The starting design is a nanobody against the protein component of bacterial ribonuclease P.

Target: MKKFALEKQQRIKREAEFKKIMEKGKSYADKYLVVYVLEKSSQINPLTSSSKEVTQEGESRLPRMGLSVSRRIGKAVIRNRIKRWMREVFRLHQSRLKDRMEIILIARSSAKELVDYFEMEKRILHLWGKARIVRN

Starting binder: QVKLQESGGGLVQPGESLTLSCAVSVRSLSIFSVGWYRQAPGKQREMVASIINLGNTEYLDSVKGRFTVSRDNTKNTVKLQMNSLKPEDTAIYYCNADFVSARGDTDYWGQGTQVTVSS

Folding the sequences together gives this model.
């Protein structure tokens, strides 16, 4: 089985990107998480007849994800565990996502109650479904 | 350099209401998760209410239905409406603005405002 790698370009870390996604994107939440989703716009080149997406030079069709797990959630061990589960869910399941999705996952205070990877996986996949960002 | 200034605390009787307000000195409040924490003597600070953007609120179970958090991104203010106050609500209430970022280590606190519900 091939492992899915998470490329550095798929990570959203810059403040300006967080701001854009949170201001222009849509949010969905459960008890544990808030997710913001934004589809990066595509530009159809008027010089071609293809309706296939034309991306700006240097842009990827791969989905991108940013995480926010505030120190208010708990100690570093707890926060790092939550971040690791979130990244692993994205790494293992990103092929399910539509092209050019930009996603921010935010841990709510109750996220510290999640006890393992599989609970995190269930919550994230449910929110992705609710956000309608999963391929058919 | 983000400053938070709370107001509205005081001494009240059981069953009365108070409104706490917090002014946040930022250019845009929209990228902050904001809320209210409280700390009673001898206890740990606990989340009372938080709000991310306009509709994603979270409350401590014991205050649900009595307290309402709201935000005004135009005025950069956060409010906590506290109804049906009980002696166990007595605490110092702190405003918090948590910058939503990949680092997750940038948040700001006010100095707190005392709420005392006498018996």
């Amino acid at each position: 089985m091939k492992k899915f790698a998470l490329e550095k370009q798929q990570r959203i870390k810059r403040e300006a990107e967080f701001k854009k996604i949170m201001e222009k994107g849509k949010s969905y939440a459960d008890k544990y998480l808030v997710v913001y989703v934004l589809e990066k716009s595509s530009q159809i080149n008027p010089l071609t007849s293809s309706s296939k997406e034309v991306t700006q030079e240097g842009e990827s069709r791969l989905p991108r994800m940013g995480l926010s797990v505030s120190r208010r959630i708990g100690k570093a061990v707890i926060r790092n565990r939550i971040k690791r589960w979130m990244r692993e869910v994205f790494r293992l399941h990103q092929s399910r996502l539509k092209d050019r999705m930009e996603i921010i996952l935010i841990a709510r205070s109750s996220a510290k109650e999640l006890v393992d990877y599989f609970e995190m996986e269930k919550r994230i996949l449910h929110l992705w479904g609710k956000a309608r960002i999963v391929r058919n | 350099q983000v400053k938070l200034q709370e107001s509205g605390g005081g001494l009240v009787q059981p069953g009365e209401s108070l409104t706490l307000s917090c002014a946040v000195s930022v250019r845009s409040l929209s990228i902050f998760s904001v809320g209210w924490y409280r700390q009673a003597p001898g206890k740990q600070r606990e989340m009372v209410a938080s709000i991310i953007n306009l509709g994603n609120t979270e409350y401590l179970d014991s205050v649900k239905g009595r307290f309402t958090v709201s935000r005004d991104n135009t005025k950069n203010t956060v409010k906590l409406q506290m109804n049906s106050l009980k002696p166990e609500d007595t605490a110092i209430y702190y405003c918090n603005a948590d910058f939503v970022s990949a680092r997750g280590d940038t948040d700001y606190w006010g100095q707190g405002t005392q709420v005392t519900v006498s018996s």

The nanobody is numbered sequentially along its chain. Its CDR1 loop meets the target's helical Lys19 and Glu23, while CDR2 rests on strands bearing target Val34, Tyr36 and Ile106. CDR3 reaches from target Glu15 and Phe18 to Arg71 and Arg72, the last also touched by the binder's framework.

All structures and outcomes here come from computation, and none was measured. Each step edits the baseline, the best design so far, and is compared with it.

## Step 1: Thr57 and Gly104

Is there any binding penalty from tyrosine in place of Thr57 (CDR2) plus glutamate in place of Gly104 (CDR3)?

Prediction: Yes, there is a penalty. Position 57 keeps its backbone hydrogen bond to target Arg108. Glu104 gains salt bridges to target Arg79 and Lys83 but loses glycine's backbone bond to target Arg71. Neither edit can be blamed individually, and both are dropped.

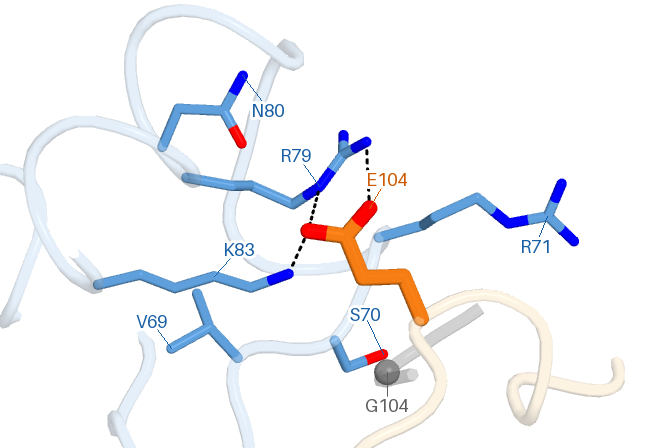
Glutamate (orange) in place of Gly104 (gray), with target Arg71, Arg79 and Lys83 in blue. In every panel, a dashed line is a polar contact in that particular model; some don't hold up in repeat predictions, and the text doesn't count them.

## Step 2: Asp98

Does the binder hold more tightly with arginine in place of Asp98 in CDR3?

Prediction: No, binding is far weaker. Aspartate forms a hydrogen bond to target Ser70 and a salt bridge to target Arg72. Arginine loses both and puts positive charge beside Arg72, probably turning attraction into repulsion. Asp98 stays.

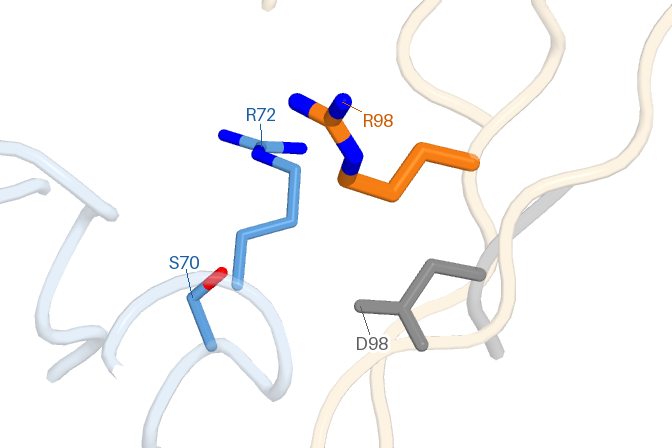
Arginine in place of Asp98, with target Ser70 and Arg72.

## Step 3: Asp105

Would you expect glycine in place of Asp105 in CDR3 to loosen the hold?

Prediction: Yes, it loosens. Either residue only grazes target Arg71, but the binder's neighboring Gly104 loses its backbone bond to that arginine. A second consecutive glycine may leave the loop too flexible. Asp105 is retained.

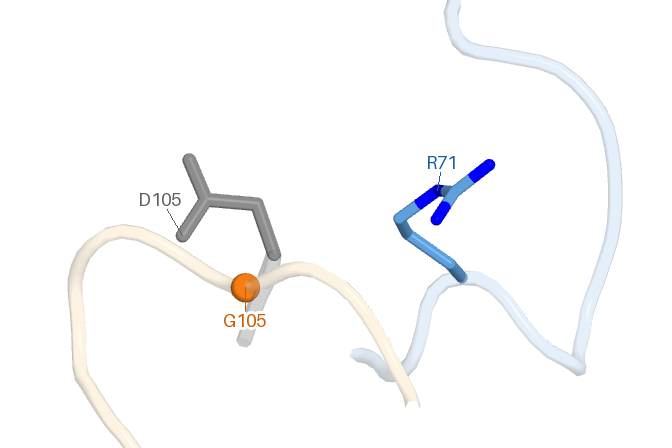
Glycine in place of Asp105, with target Arg71.

## Step 4: Asp98

How would asparagine in place of Asp98 change the interaction?

Prediction: It would weaken it. Asparagine is similar in size but neutral. The links to target Ser70 and Arg72 give way to a glancing contact with Arg72, and the binder shifts. Both replacements suggest that negative charge matters here, and the baseline stands.

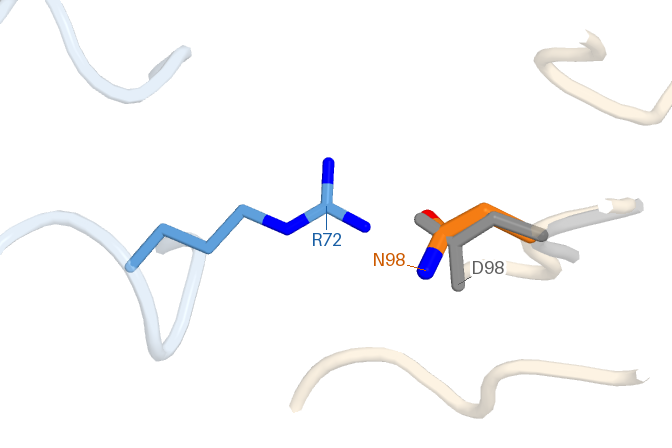
Asparagine in place of Asp98 near target Arg72, with the old binder overlaid on the new pose.

## Step 5: Ile52 and Phe99

With tyrosine in place of Ile52 (CDR2) and arginine in place of Phe99 (CDR3), would the binder lose grip?

Prediction: No, its grip would tighten. Tyr52 preserves packing against target Val34 and Ile106, though not Tyr36. Where phenylalanine merely lay against target Glu15, Arg99 forms a salt bridge, a plausible match for that acid. The binder's Asn53 also gains a hydrogen bond to the backbone of target Met22. The edits share the credit and enter the baseline together.

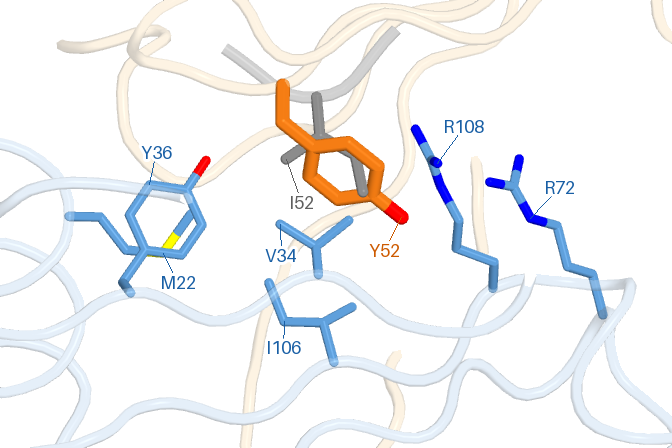
Tyrosine in place of Ile52, with target Val34, Tyr36 and Ile106.

## Step 6: Ser33

Does arginine in place of Ser33 in CDR1 carry a binding penalty?

Prediction: No, it brings a bonus. Serine has no lasting target contact, whereas arginine packs against target Arg72. This brings like charges together, and the binder's Tyr37 loses its hydrogen bond to Arg72, so the contacts explain the gain poorly. Arginines can stack, and the binder's Asp98 may offset the charge. Arg33 joins the baseline.

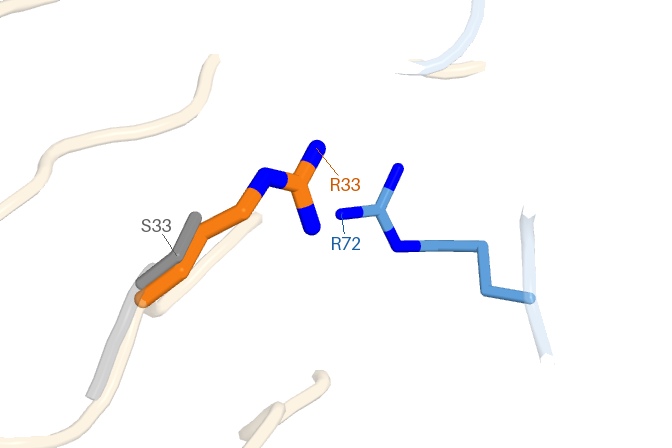
Arginine in place of Ser33, with target Arg72.

## Step 7: Arg33 and Asn53

Is binding tighter with asparagine in place of Arg33 and tyrosine in place of Asn53 (CDR2)?

Prediction: No, it is much weaker. Asn33 trades packing on target Arg72 for a backbone hydrogen bond. Tyr53 packs against target Met22, Tyr36 and Ile106 and bonds to Tyr36, but loses the bond to Met22's backbone. The binder shifts, perhaps to accommodate the ring, and its Ser30 leaves target Glu23. Neither edit is kept.

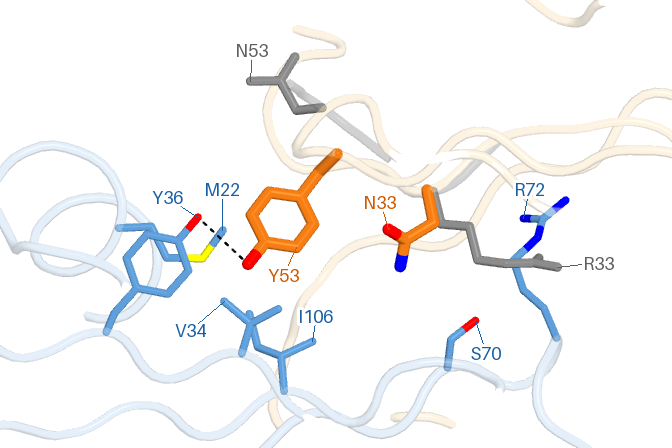
Tyrosine in place of Asn53 and asparagine in place of Arg33, with target Met22, Tyr36 and Arg72 and the old binder overlaid on the new pose.

## Step 8: Leu54 and Asp105

Should asparagine in place of Leu54 (CDR2), together with serine in place of Asp105, loosen the hold?

Prediction: Yes, it loosens greatly. Leucine lies against target Lys26, Ser27 and Tyr36; polar Asn54 gives up Lys26 while adding a backbone bond to Tyr36. Ser105 moves into closer contact with target Ser70 and Arg71. Elsewhere, the binder's Asp98 loses its salt bridge to target Arg72, which may be especially costly. Both edits are discarded.

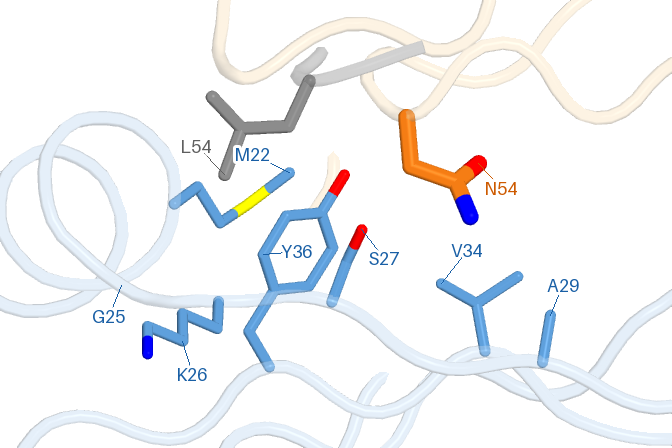
Asparagine in place of Leu54, with target Lys26, Ser27 and Tyr36.

## Step 9: Ser101

What would glycine in place of Ser101 in CDR3 do to the interaction?

Prediction: It would weaken it. The backbone hydrogen bond to target Ser68 survives, but the binder's Ala102 comes away from target Lys13 and Phe18. Serine may help hold the loop in shape, and it stays.

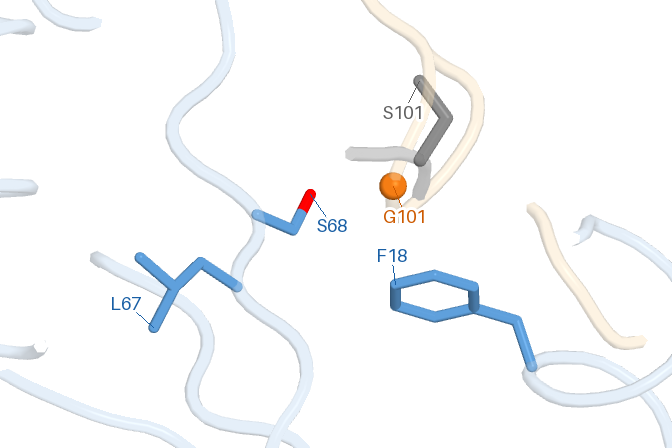
Glycine in place of Ser101, with target Phe18 and Ser68.

## Step 10: Ser28 and Asn53

Would a variant with aspartate in place of Ser28 (CDR1) and arginine in place of Asn53 lose grip?

Prediction: Yes, its grip would loosen sharply. In the baseline, Ser28 brushes target Lys19 and Glu23, while Asn53 bonds to target Met22 and Tyr36. The variant cannot be placed reliably on the target, so its contacts offer no explanation. The baseline stands.

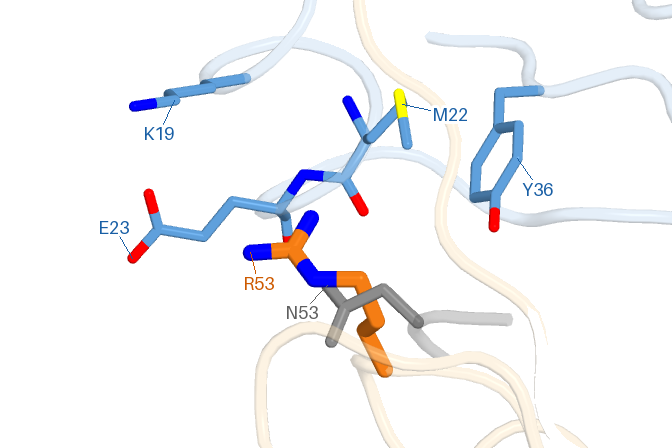
Arginine in place of Asn53, with target Met22 and Tyr36.

## Step 11: Asn53 and Leu54

Is there a binding penalty for glutamate in place of Asn53 plus isoleucine in place of Leu54?

Prediction: Yes, a large one. Glu53 bonds to target Ser27 and packs against target Tyr36, but loses both of asparagine's hydrogen bonds. Ile54 keeps none of leucine's packing, suggesting that shape matters here as well as hydrophobicity. The pair is set aside.

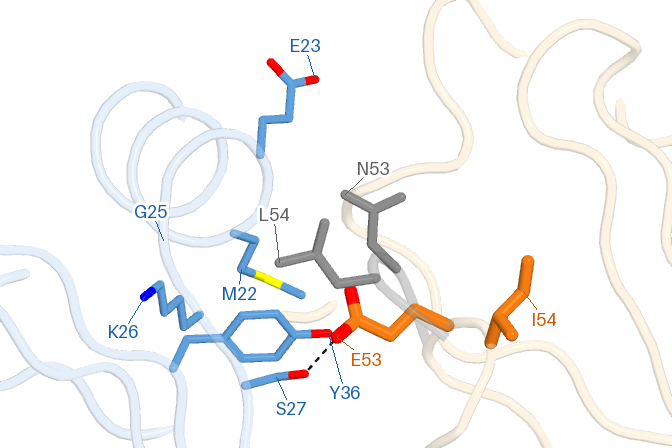
Glutamate in place of Asn53 and isoleucine in place of Leu54, with target Met22, Ser27 and Tyr36.

## Step 12: Arg99 and Gly104

Does the binder attach more tightly with tryptophan in place of Arg99 and alanine in place of Gly104?

Prediction: No, binding is weaker. Tryptophan touches target Glu15 but cannot form arginine's salt bridge. Gly104 only skims target Val69, Ser70 and Arg71, and alanine skims just Arg71. The lost charge pair is a plausible cause, though the edits are not separated. Neither is kept.

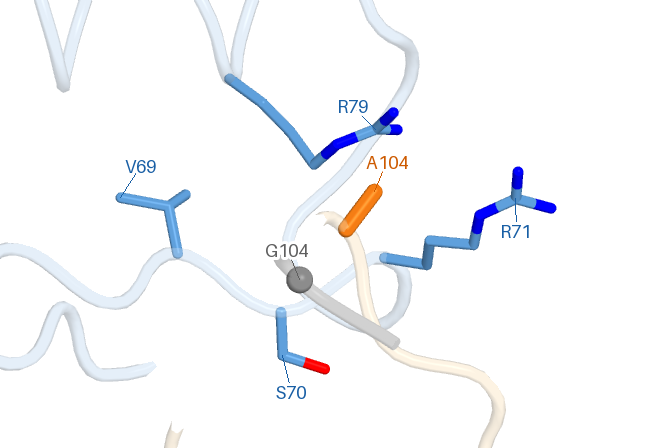
Alanine in place of Gly104, with target Val69, Ser70 and Arg71.

## Step 13: Ser30 and Ser101

Would you expect aspartate in place of Ser30 (CDR1), with alanine in place of Ser101, to loosen the hold?

Prediction: Yes, it loosens. Asp30 replaces a hydrogen bond to target Glu23 with a probably repulsive meeting of two acids. Ala101 keeps the backbone bond to target Ser68, but may also contribute to the loss. Both serines remain.

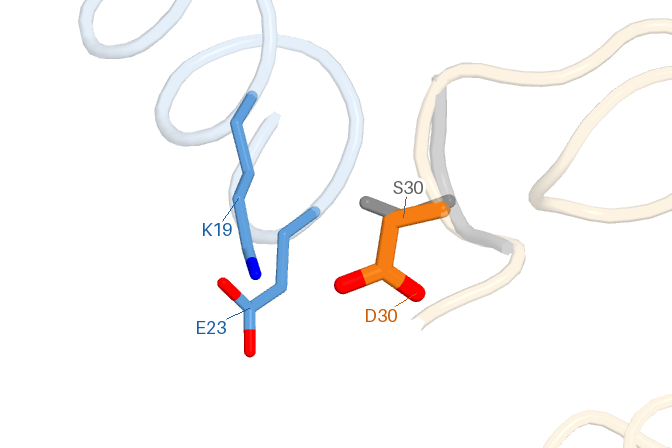
Aspartate in place of Ser30, with target Lys19 and Glu23.

## Step 14: Ser28

How would aspartate in place of Ser28, on its own, change the interaction?

Prediction: It likely wouldn't change it. Serine's faint contacts become a salt bridge to target Lys19 and a close approach to negative target Glu23, which may cancel out. This points to Arg53 as the likelier problem in step 10. Ser28 stays.

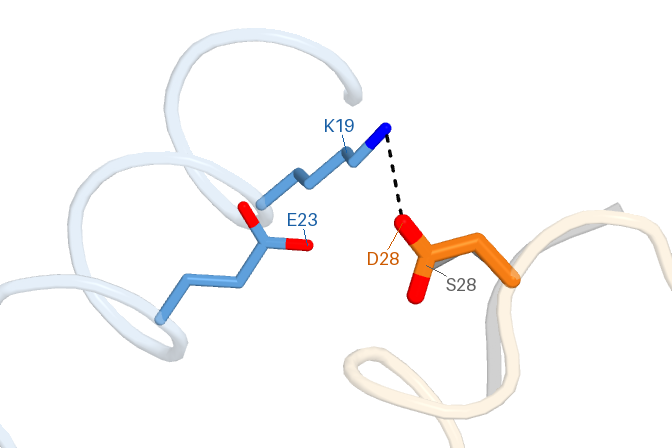
Aspartate in place of Ser28, with target Lys19 and Glu23.

## Step 15: Ile31

With tyrosine in place of Ile31 in CDR1, would the binder lose grip?

Prediction: Yes, its grip would loosen greatly. Tyrosine keeps isoleucine's packing against target Glu15 and Lys19, adds target Met22 and hydrogen-bonds to Glu15. These contacts do not explain the loss, though the ring may be too bulky. Ile31 is retained.

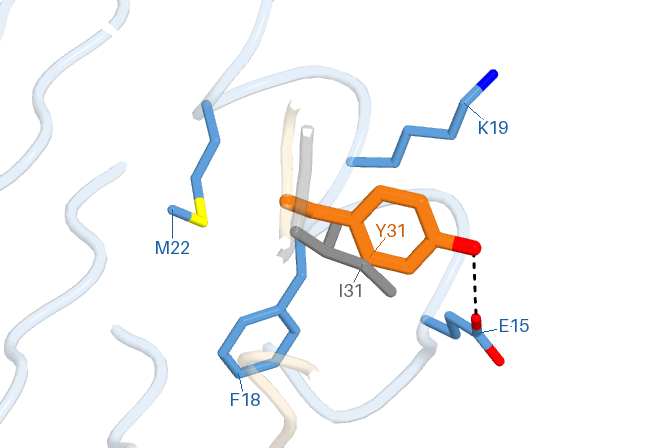
Tyrosine in place of Ile31, with target Glu15, Lys19 and Met22.

## What the target favors

The best design comes from step 6 and carries Arg33, Tyr52 and Arg99. It is predicted to bind far better than the start, with a confidently modelled interface.

Final binder: QVKLQESGGGLVQPGESLTLSCAVSVRSLSIFRVGWYRQAPGKQREMVASIYNLGNTEYLDSVKGRFTVSRDNTKNTVKLQMNSLKPEDTAIYYCNADRVSARGDTDYWGQGTQVTVSS

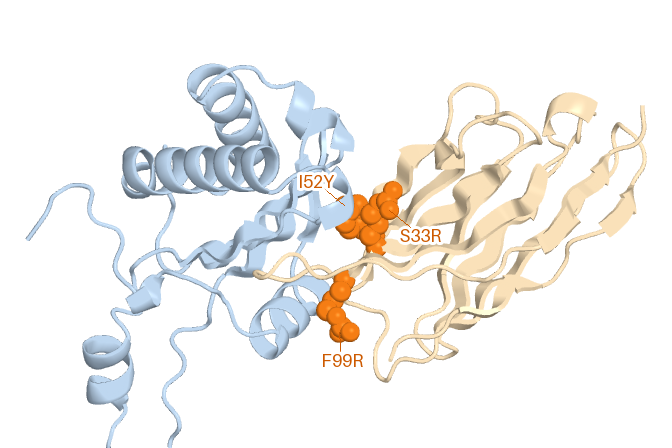
The final complex, with the target pale blue, the binder pale orange and the changed side chains as orange spheres.

The predictions favor an acid at binder position 98 for target Ser70 and Arg72, with arginine at 33 packing against Arg72. They also favor, as a pair, Arg99 opposite target Glu15 and Tyr52 on target Val34 and Ile106.

Around these, they support keeping the binder's Ser30 as a hydrogen-bond partner for target Glu23, compact Ile31 against the same helix, and small, polar Asn53 with Leu54 beside target Tyr36, although only Ile31 was varied alone. Binder Val100, never edited, supplies hydrophobic contact with target Phe18, Met22 and Ile106.

The predictions argue against removing the negative charge at binder position 98, placing glycine at 101 or 105, or putting tyrosine at 31. More tentatively, they discourage an acid at 30 and larger side chains at 53.